Minibinder design against Mytilus TRIM71

This site on TRIM71 from Mytilus posed a mixed chemical problem. Hydrophobic side chains lay along its strands right beside a lysine and an arginine, so a binder had to cover a greasy surface while accommodating positive charge and exposed backbone. All structures and outcomes here were computed, so any statement about binding is a prediction and not a measurement.

Target sequence: MMNKKGDKEFVYKHDQHSPTLITVPKRITSTNNGNIHVVDQISEDFSGKVVVLGHDGHLIYKYSGLSATNNTSPFKPRHIVTTPSDNVVVIDRDIPILHILNNNGHFVSYFNTEEIGIQFPYSLAFNTTGHLYIGCTKGAGHKSTEAKLYETNIAGF

Starting binder, 92 residues: HNSKKKKDKDIEFSEKIEDEFIKQLKEHVDKMGDLIVLILIRQLLIQMKSSKNKKKFKKQIKALQKIAKKVIKRYNKKNPDKKVKMKDVDVN

Folding the sequences together gives this model.
């Protein structure tokens, strides 16, 4: 629990005694509403959450994945970027789905990257023209030792 | 390098991931609240120092400590009645 006065000392002092907001931060992105979205790994099997913090560090939301796609497999967020529309896109490590979240971390939609031939998306970037690039690892769906970069024509992020 | 290839590959890969996060942190440090930066650094320092291979994260630990010192100084200038000490972030 955080607020702007005495509780900042409380956060440092009591972080070990209450549920930790962040376990192992791996990647971050910011949205124009001032929120910070953190890919947080909570276990050695890469299970994790997207932790959304306000600009002052207070918890806004924790996104734990989709029950429909992560019901039998834990959500394993790997990569996150902010979209031109001020949403965020999250890659799952094992499931070939992009999760689109709004700037408060709530689920908006998903995209199955297998529809464009990508089984193991690894990284994301938006170029200056707003196109999403998806990097994938070698051996992932391409049966190749080479990492590959896909330019997508996905609009409306 | 020394006697075990597999060990050296795992360490090098892990160091690269943490270097990329530190780069992201530097890029976002002015867009994030100072306390968020310090919370993230604190959790990373705890992780790296509790690793049995903490010696191999020496460069990353030093970089995080440098960022934390800068952010603490900036934060304390703005908040003279509620100062943060380096030991609040680098808890050992």
């Amino acid at each position: 629990m955080m607020n702007k006065k005495g509780d900042k000392e409380f956060v440092y002092k009591h972080d070990q005694h209450s549920p930790t907001l962040i376990t192992v931060p791996k990647r971050i992105t910011s949205t124009n509403n001032g929120n910070i979205h953190v890919v947080d790994q909570i276990s050695e099997d890469f299970s994790g959450k997207v932790v959304v913090l306000g600009h002052d560090g207070h918890l806004i939301y924790k996104y734990s994945g989709l029950s429909a796609t992560n019901n039998t497999s834990p959500f394993k967020p790997r990569h996150i970027v902010t979209t031109p529309s001020d949403n965020v896109v999250v890659i799952d490590r094992d499931i070939p789905i992009l999760h689109i979240l709004n700037n408060n971390g709530h689920f908006v939609s998903y995209f199955n990257t297998e529809e464009i031939g990508i089984q193991f998306p690894y990284s994301l970037a938006f170029n200056t023209t707003g196109h999403l690039y998806i990097g994938c690892t070698k051996g992932a769906g391409h049966k190749s030792t080479e990492a590959k970069l896909y330019e997508t024509n996905i609009a409306g992020f | 390098h020394n006697s075990k290839k597999k060990k050296d590959k795992d360490i090098e890969f892990s160091e690269k991931i943490e270097d990329e996060f530190i780069k992201q942190l530097k890029e976002h440090v002015d867009k994030m609240g100072d306390l968020i930066v310090l919370i993230l650094i604190r959790q990373l320092l705890i992780q790296m120092k509790s690793s049995k291979n903490k010696k191999k994260f020496k460069k990353q630990i030093k970089a995080l400590q440098k960022i934390a010192k800068k952010v603490i100084k900036r934060y304390n200038k703005k908040n003279p009645d509620k100062k943060v000490k380096m030991k609040d972030v680098d808890v050992n």

The starting binder used two helices. From helix 1, Glu18 and Glu20 formed salt bridges with target Lys26 and Arg27, while Phe21, Gln24 and His28 lay along the target's Pro25 to Ile28 stretch. Helix 2 covered target Ile22, Val24, Pro25, Ile36 and Val38. A script chose the swaps, all in the binder, and each candidate was made from the running best.

1. Q24I/H28Y/Q47F scored far below the starting design and gave no reliable pose. Binder Gln24 had hydrogen-bonded to the backbone of target Ile28, His28 had rested against that residue, and Gln47 against target Val24. Isoleucine cannot make that side-chain hydrogen bond, a plausible cost, though either new ring could also have been responsible.

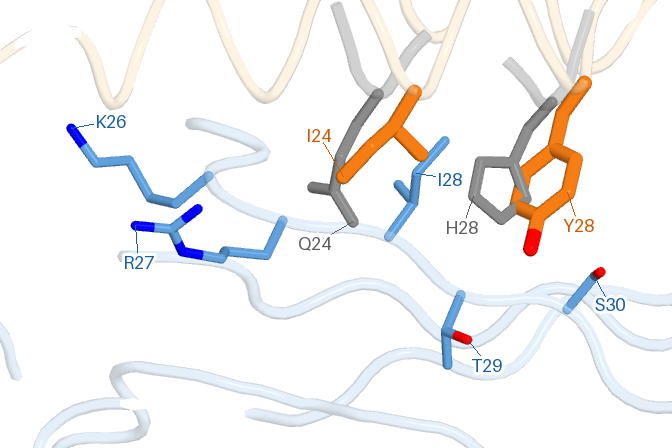
Q24I and H28Y beside target Lys26 to Ser30, with old side chains gray, new ones orange and target residues blue. In every panel, a dashed line is a polar contact in that particular model; the text follows the consensus of the predictions, so the two can differ.

2. E20S/Y75H came in below the starting design. On binder helix 1, Ser20 replaced the salt bridge to target Arg27 with a hydrogen bond, while position 75 in helix 3 made no lasting contact before or after. Losing the charge pair probably outweighed a new contact between binder Ile39 and target His14.

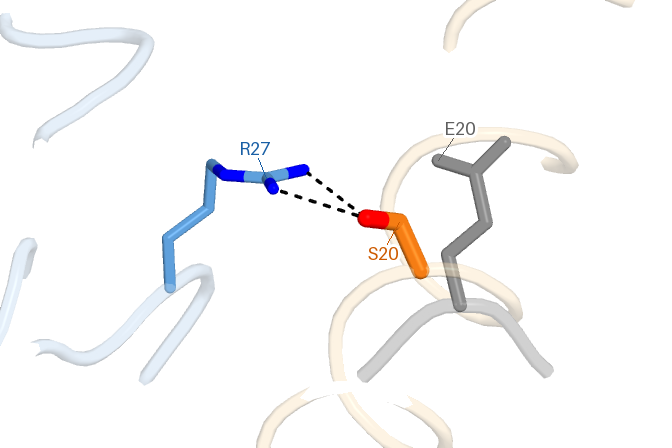
E20S beside target Arg27.

3. Q47E/K82R fell far below the starting design, with no dependable pose. Binder Gln47 had lain against target Val24, whereas Lys82 sat in a loop with no stable target contact. A carboxylate may have been a poor neighbor for valine, but the swaps were not tested separately.

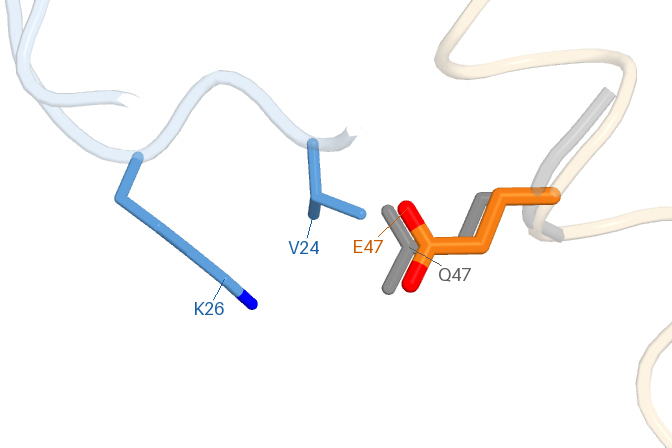
Q47E near target Val24 and Lys26, with the variant laid onto the earlier pose.

4. L25F/R42Q/L44I scored below the starting design, and its placement was uncertain. Binder Leu25 had only grazed target Ile28, Arg42 had no regular partner, and Leu44 had covered target Pro25. A bulkier ring or a beta-branched residue could have disturbed the helices, but the contacts did not identify a cause.

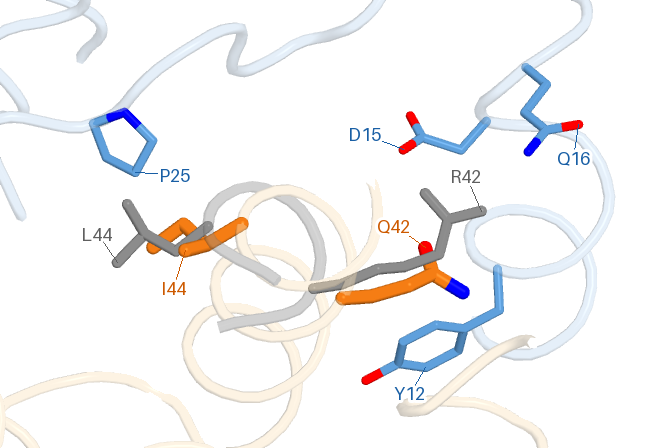
R42Q and L44I with target Tyr12, Asp15, Gln16 and Pro25, the variant laid onto the earlier pose.

5. E18Y/D88W landed far below the starting design and yielded no trustworthy pose. Tyr18 removed the binder's salt bridge to target Lys26, and Trp88 put a large ring on a loop that had made no consistent contact. Both swaps removed negative charge, which may have mattered against this basic site.

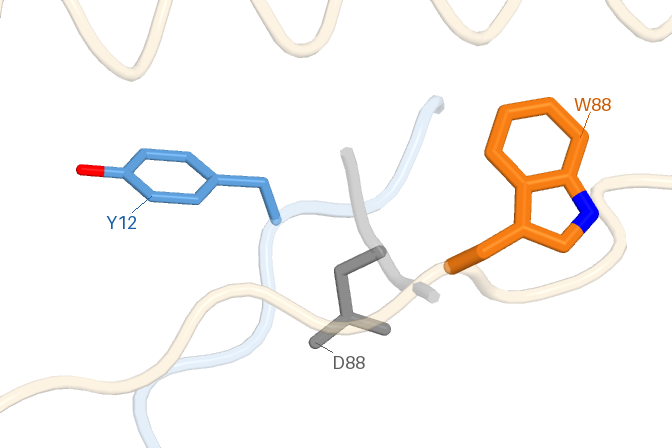
D88W near target Tyr12.

6. Q24D/Q43A scored above the starting design and became the running best. Binder Asp24 kept the packing and the hydrogen bond to the target's Ile28 backbone, and added a salt bridge to target Arg27. On helix 2, Ala43 gave up a backbone hydrogen bond to target Ile22 but still touched it. As the pose shifted, binder Leu25 settled against target Ile28, and His28 bonded to the backbone of target Ser30. The extra charge pair was the likeliest benefit, though it was not isolated.

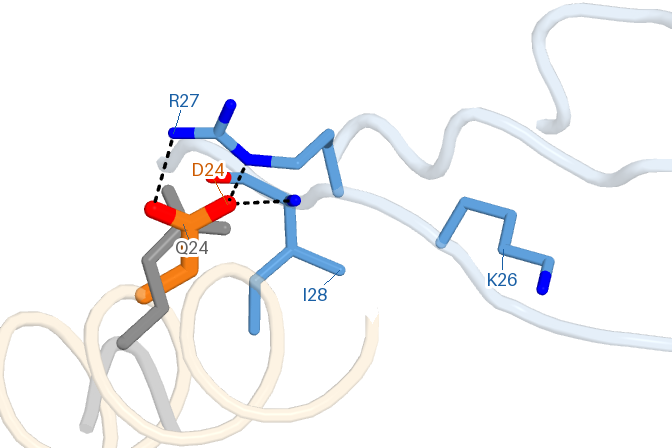
Q24D beside target Lys26, Arg27 and Ile28.

7. I11M/E20Q dropped far below the running best. Binder loop residue Ile11 had touched target Val24 and Ser43, and methionine held neither contact. Gln20 still lay against target Arg27 but lacked the salt bridge, and binder His28 lost target Ser30. As with serine, a neutral residue at 20 seemed a poor substitute for an acid.

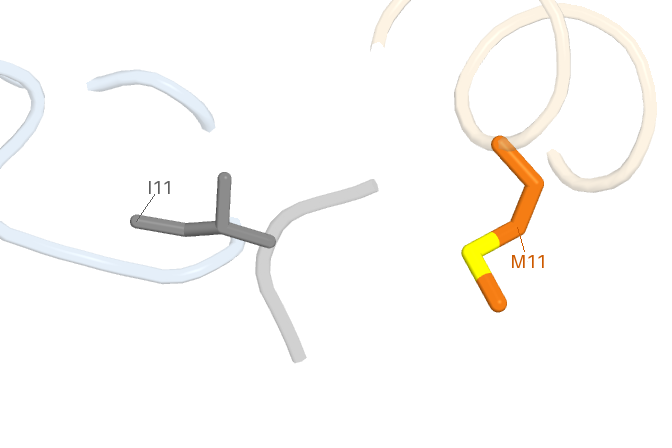
I11M, with the old binder laid onto the new pose and no target residue near enough to draw.

8. F21V/R42A also scored far below the running best. Binder Val21 still contacted target Pro25 and Lys26 and now reached Ile28, while Ala42 only brushed target His14. The pose moved, and binder His28 came away from target Ser30. That indirect loss may have mattered, since the local contacts did not explain so large a drop.

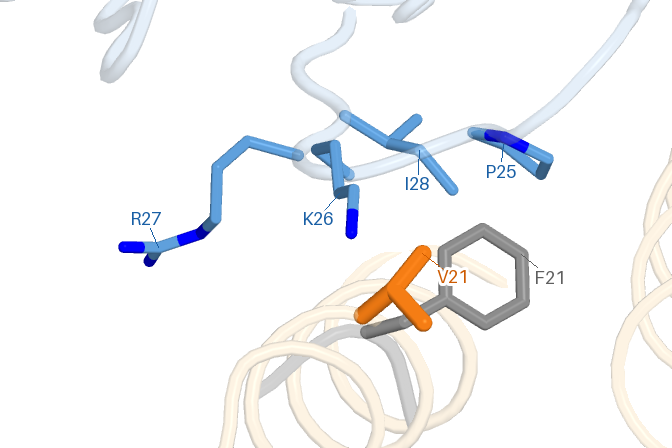
F21V beside target Pro25, Lys26, Arg27 and Ile28.

9. E20D/I36V/Q47H rose above the running best and took its place. The shorter binder Asp20 preserved the salt bridge to target Arg27. On helix 2, Val36 rested on target Ile36, where the binder's isoleucine had leaned on target His55 and Gly57. His47 kept the contact with target Val24, and Ala43 gained target Pro25. Helix 2 may have seated better on the hydrophobic patch, but no single swap could be credited.

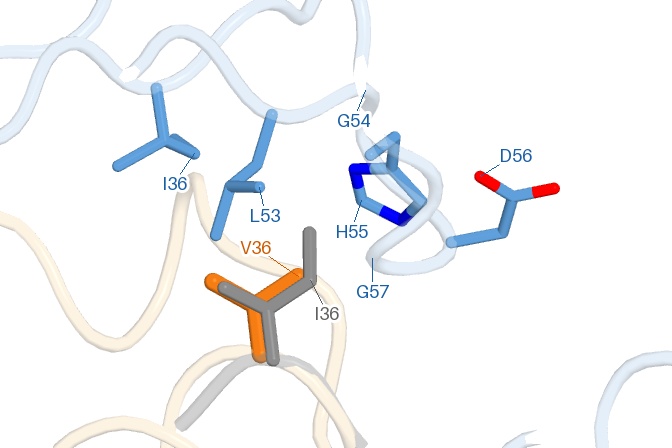
I36V among target Ile36 and Leu53 to Gly57.

10. D24V/V36R scored far below the running best, and no convincing pose emerged. Binder Val24 could offer neither the salt bridge to target Arg27 nor the hydrogen bond to the Ile28 backbone, echoing isoleucine in candidate 1. Arg36 also brought a long, charged side chain to a position that had faced target Ile36. Either could have been costly.

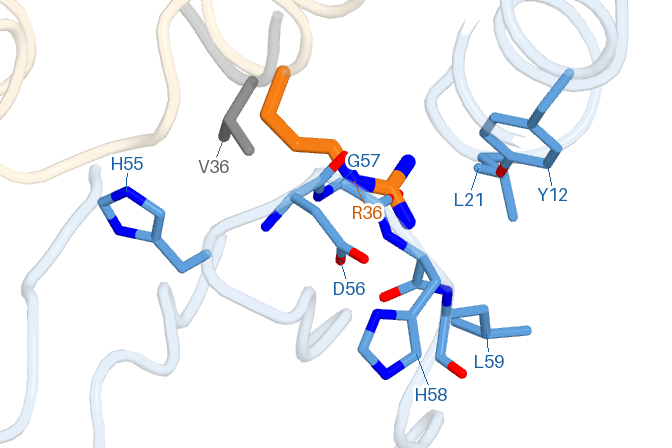
V36R near target Tyr12, Leu21 and His55 to Leu59, with the variant laid onto the earlier pose.

11. V29M/L44M came out above the running best and was carried forward. Binder Met44 covered target Pro25 as leucine had, and position 29 on helix 1 had no persistent target contact in either form. The pose shifted and binder Phe21 left target Lys26. Flexible methionine may have fitted the proline or the binder's own core better, but the contacts showed no clear reason for the gain.

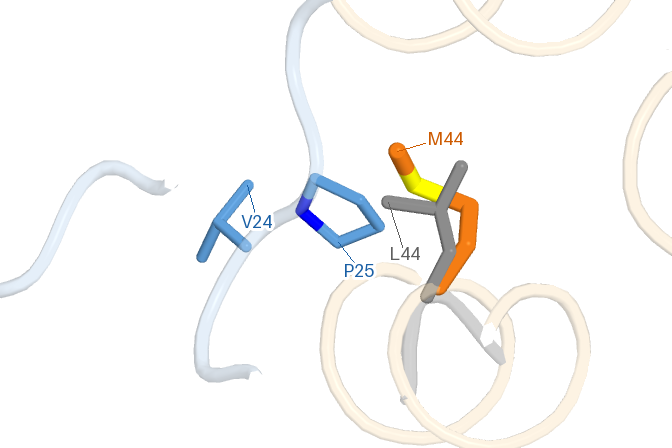
L44M beside target Val24 and Pro25.

12. With V36E/L40S, the design scored far below the running best. Binder Leu40 had filled the space among target Ile22, Ile28 and Val38, which serine only skimmed. Glu36 touched target Ile36, Leu53 and His55 and bonded to the His55 backbone, but binder Gly33 lost its own backbone bond there. The new polar contact probably could not repay the missing hydrophobic packing.

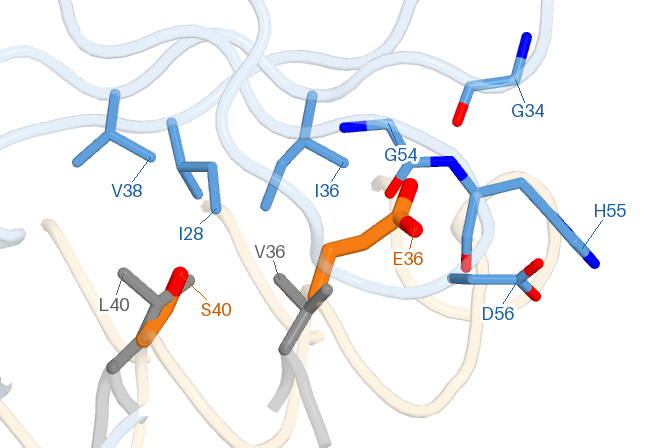
V36E and L40S among target Ile28, Ile36, Val38 and Gly54 to Asp56.

13. F21G/V36A scored about level with the running best, which was retained. Binder Gly21 traded packing on target Pro25 and Ile28 for a backbone hydrogen bond with Lys26. Ala36 made only glancing contact with target Ile36 and the neighboring loop, while binder Ile39 reached target Gly57. The ring at 21 was thus dispensable in this setting, so its absence alone was a doubtful explanation for candidate 8.

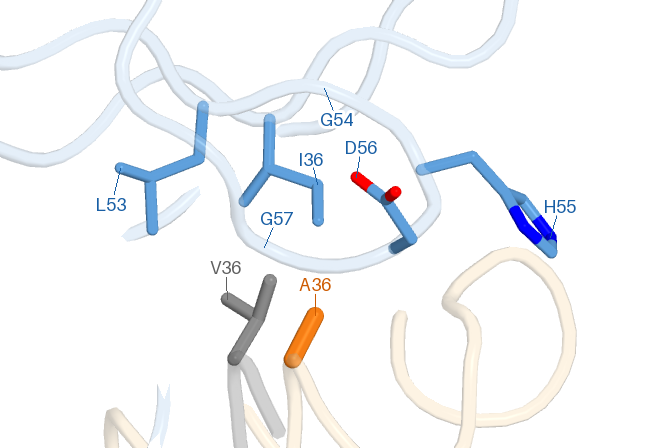
V36A among target Ile36 and Leu53 to Gly57.

14. L40Q/K83V ended far below the running best. Binder Gln40 made hydrogen bonds to target Arg27 and the Val39 backbone in place of leucine's packing on Ile22, Ile28 and Val38. Binder Val36 also slipped off target Ile36. Loop position 83 had no steady partner either way, so the polar residue at 40 was the likelier cause, consistent with candidate 12.

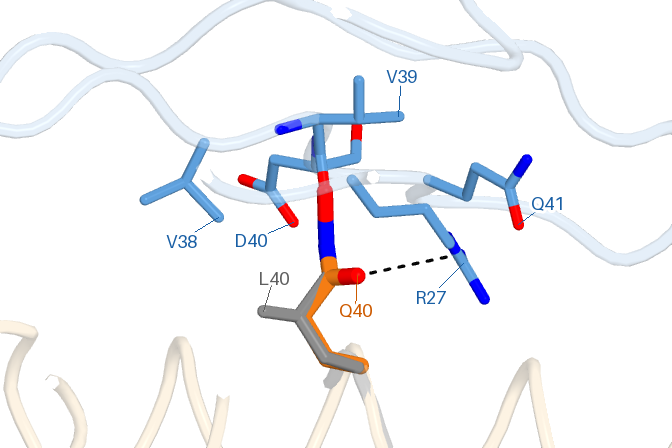
L40Q with target Arg27 and Val38 to Gln41, the old binder laid onto the new pose.

15. K9Y/D20E/I39Q roughly tied with the running best and was not kept. Binder Glu20 maintained the salt bridge to target Arg27, suggesting that charge mattered more than length. Tyr9 lost the binder loop's contact with target Thr145 and only grazed Leu149. Position 39 stayed peripheral, brushing target Phe10 and Tyr12 instead of Ile22 and Gly57.

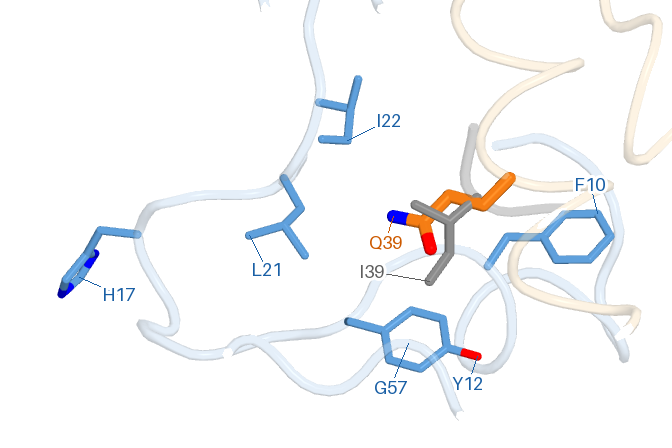
I39Q near target Phe10, Tyr12, Ile22 and Gly57.

16. I17W/L35H/M44N scored on a par with the running best, which stood. Binder Trp17 lay against target Lys26 as isoleucine had. His35 turned a faint contact with target Asp56 into packing and a backbone hydrogen bond, and also reached target Phe10. Asn44 stayed on target Pro25 and bonded to its backbone. These gains may have been offset as binder Met32, Val36 and Ala43 lost hydrophobic contacts.

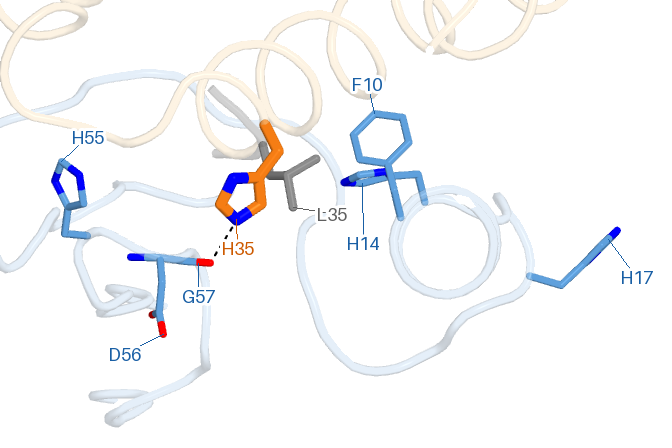
L35H near target Phe10, His14, His17 and His55 to Gly57.

17. E15Y/H28Q/M32N scored below the running best. Binder Tyr15 lost the loop's salt bridges to target Lys26 and Arg78. Gln28 kept a hydrogen bond to target Ser30 but not the one to its backbone. Asn32 abandoned methionine's packing on target Ile28 and Ile36, and neighboring Gly33 lost its backbone bond to target His55. Any of these losses could have contributed.

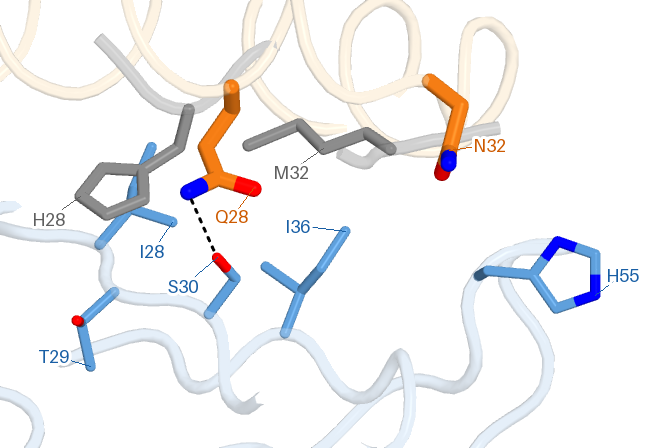
H28Q and M32N beside target Ile28, Thr29, Ser30, Ile36 and His55.

Candidate 11 was the best overall, carrying E20D/Q24D/V29M/I36V/Q43A/L44M/Q47H. It scored far above the starting design, with a confidently predicted interface.

Final binder: HNSKKKKDKDIEFSEKIEDDFIKDLKEHMDKMGDLVVLILIRAMLIHMKSSKNKKKFKKQIKALQKIAKKVIKRYNKKNPDKKVKMKDVDVN

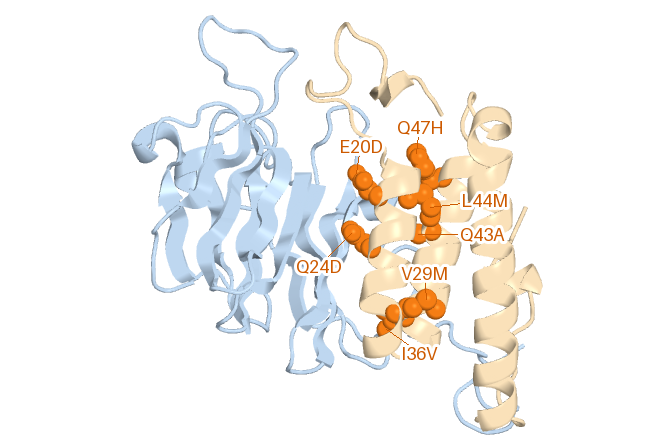
The final complex, with the target pale blue, the binder pale orange and side chains that differ from the start as orange spheres.

For this target, the predictions favored acids facing the basic residues and a hydrophobic center beside them, though swaps always came in groups. Binder Asp24 and either acid at 20 paired with target Arg27, while Glu15 met target Lys26 and Arg78. Leu40 covered target Ile22, Ile28 and Val38, supported by Met32 and a small nonpolar residue at 36. Binder Asp24, His28 and Gly33 bonded to the target backbone at Ile28, Ser30 and His55. Met44 and His47 covered target Pro25 and Val24, although position 44 also tolerated asparagine in one combination. The predictions argued against a neutral residue at 20, a hydrophobic one at 24, a charged one at 36 and, most clearly, a polar one at 40, even when it made new hydrogen bonds.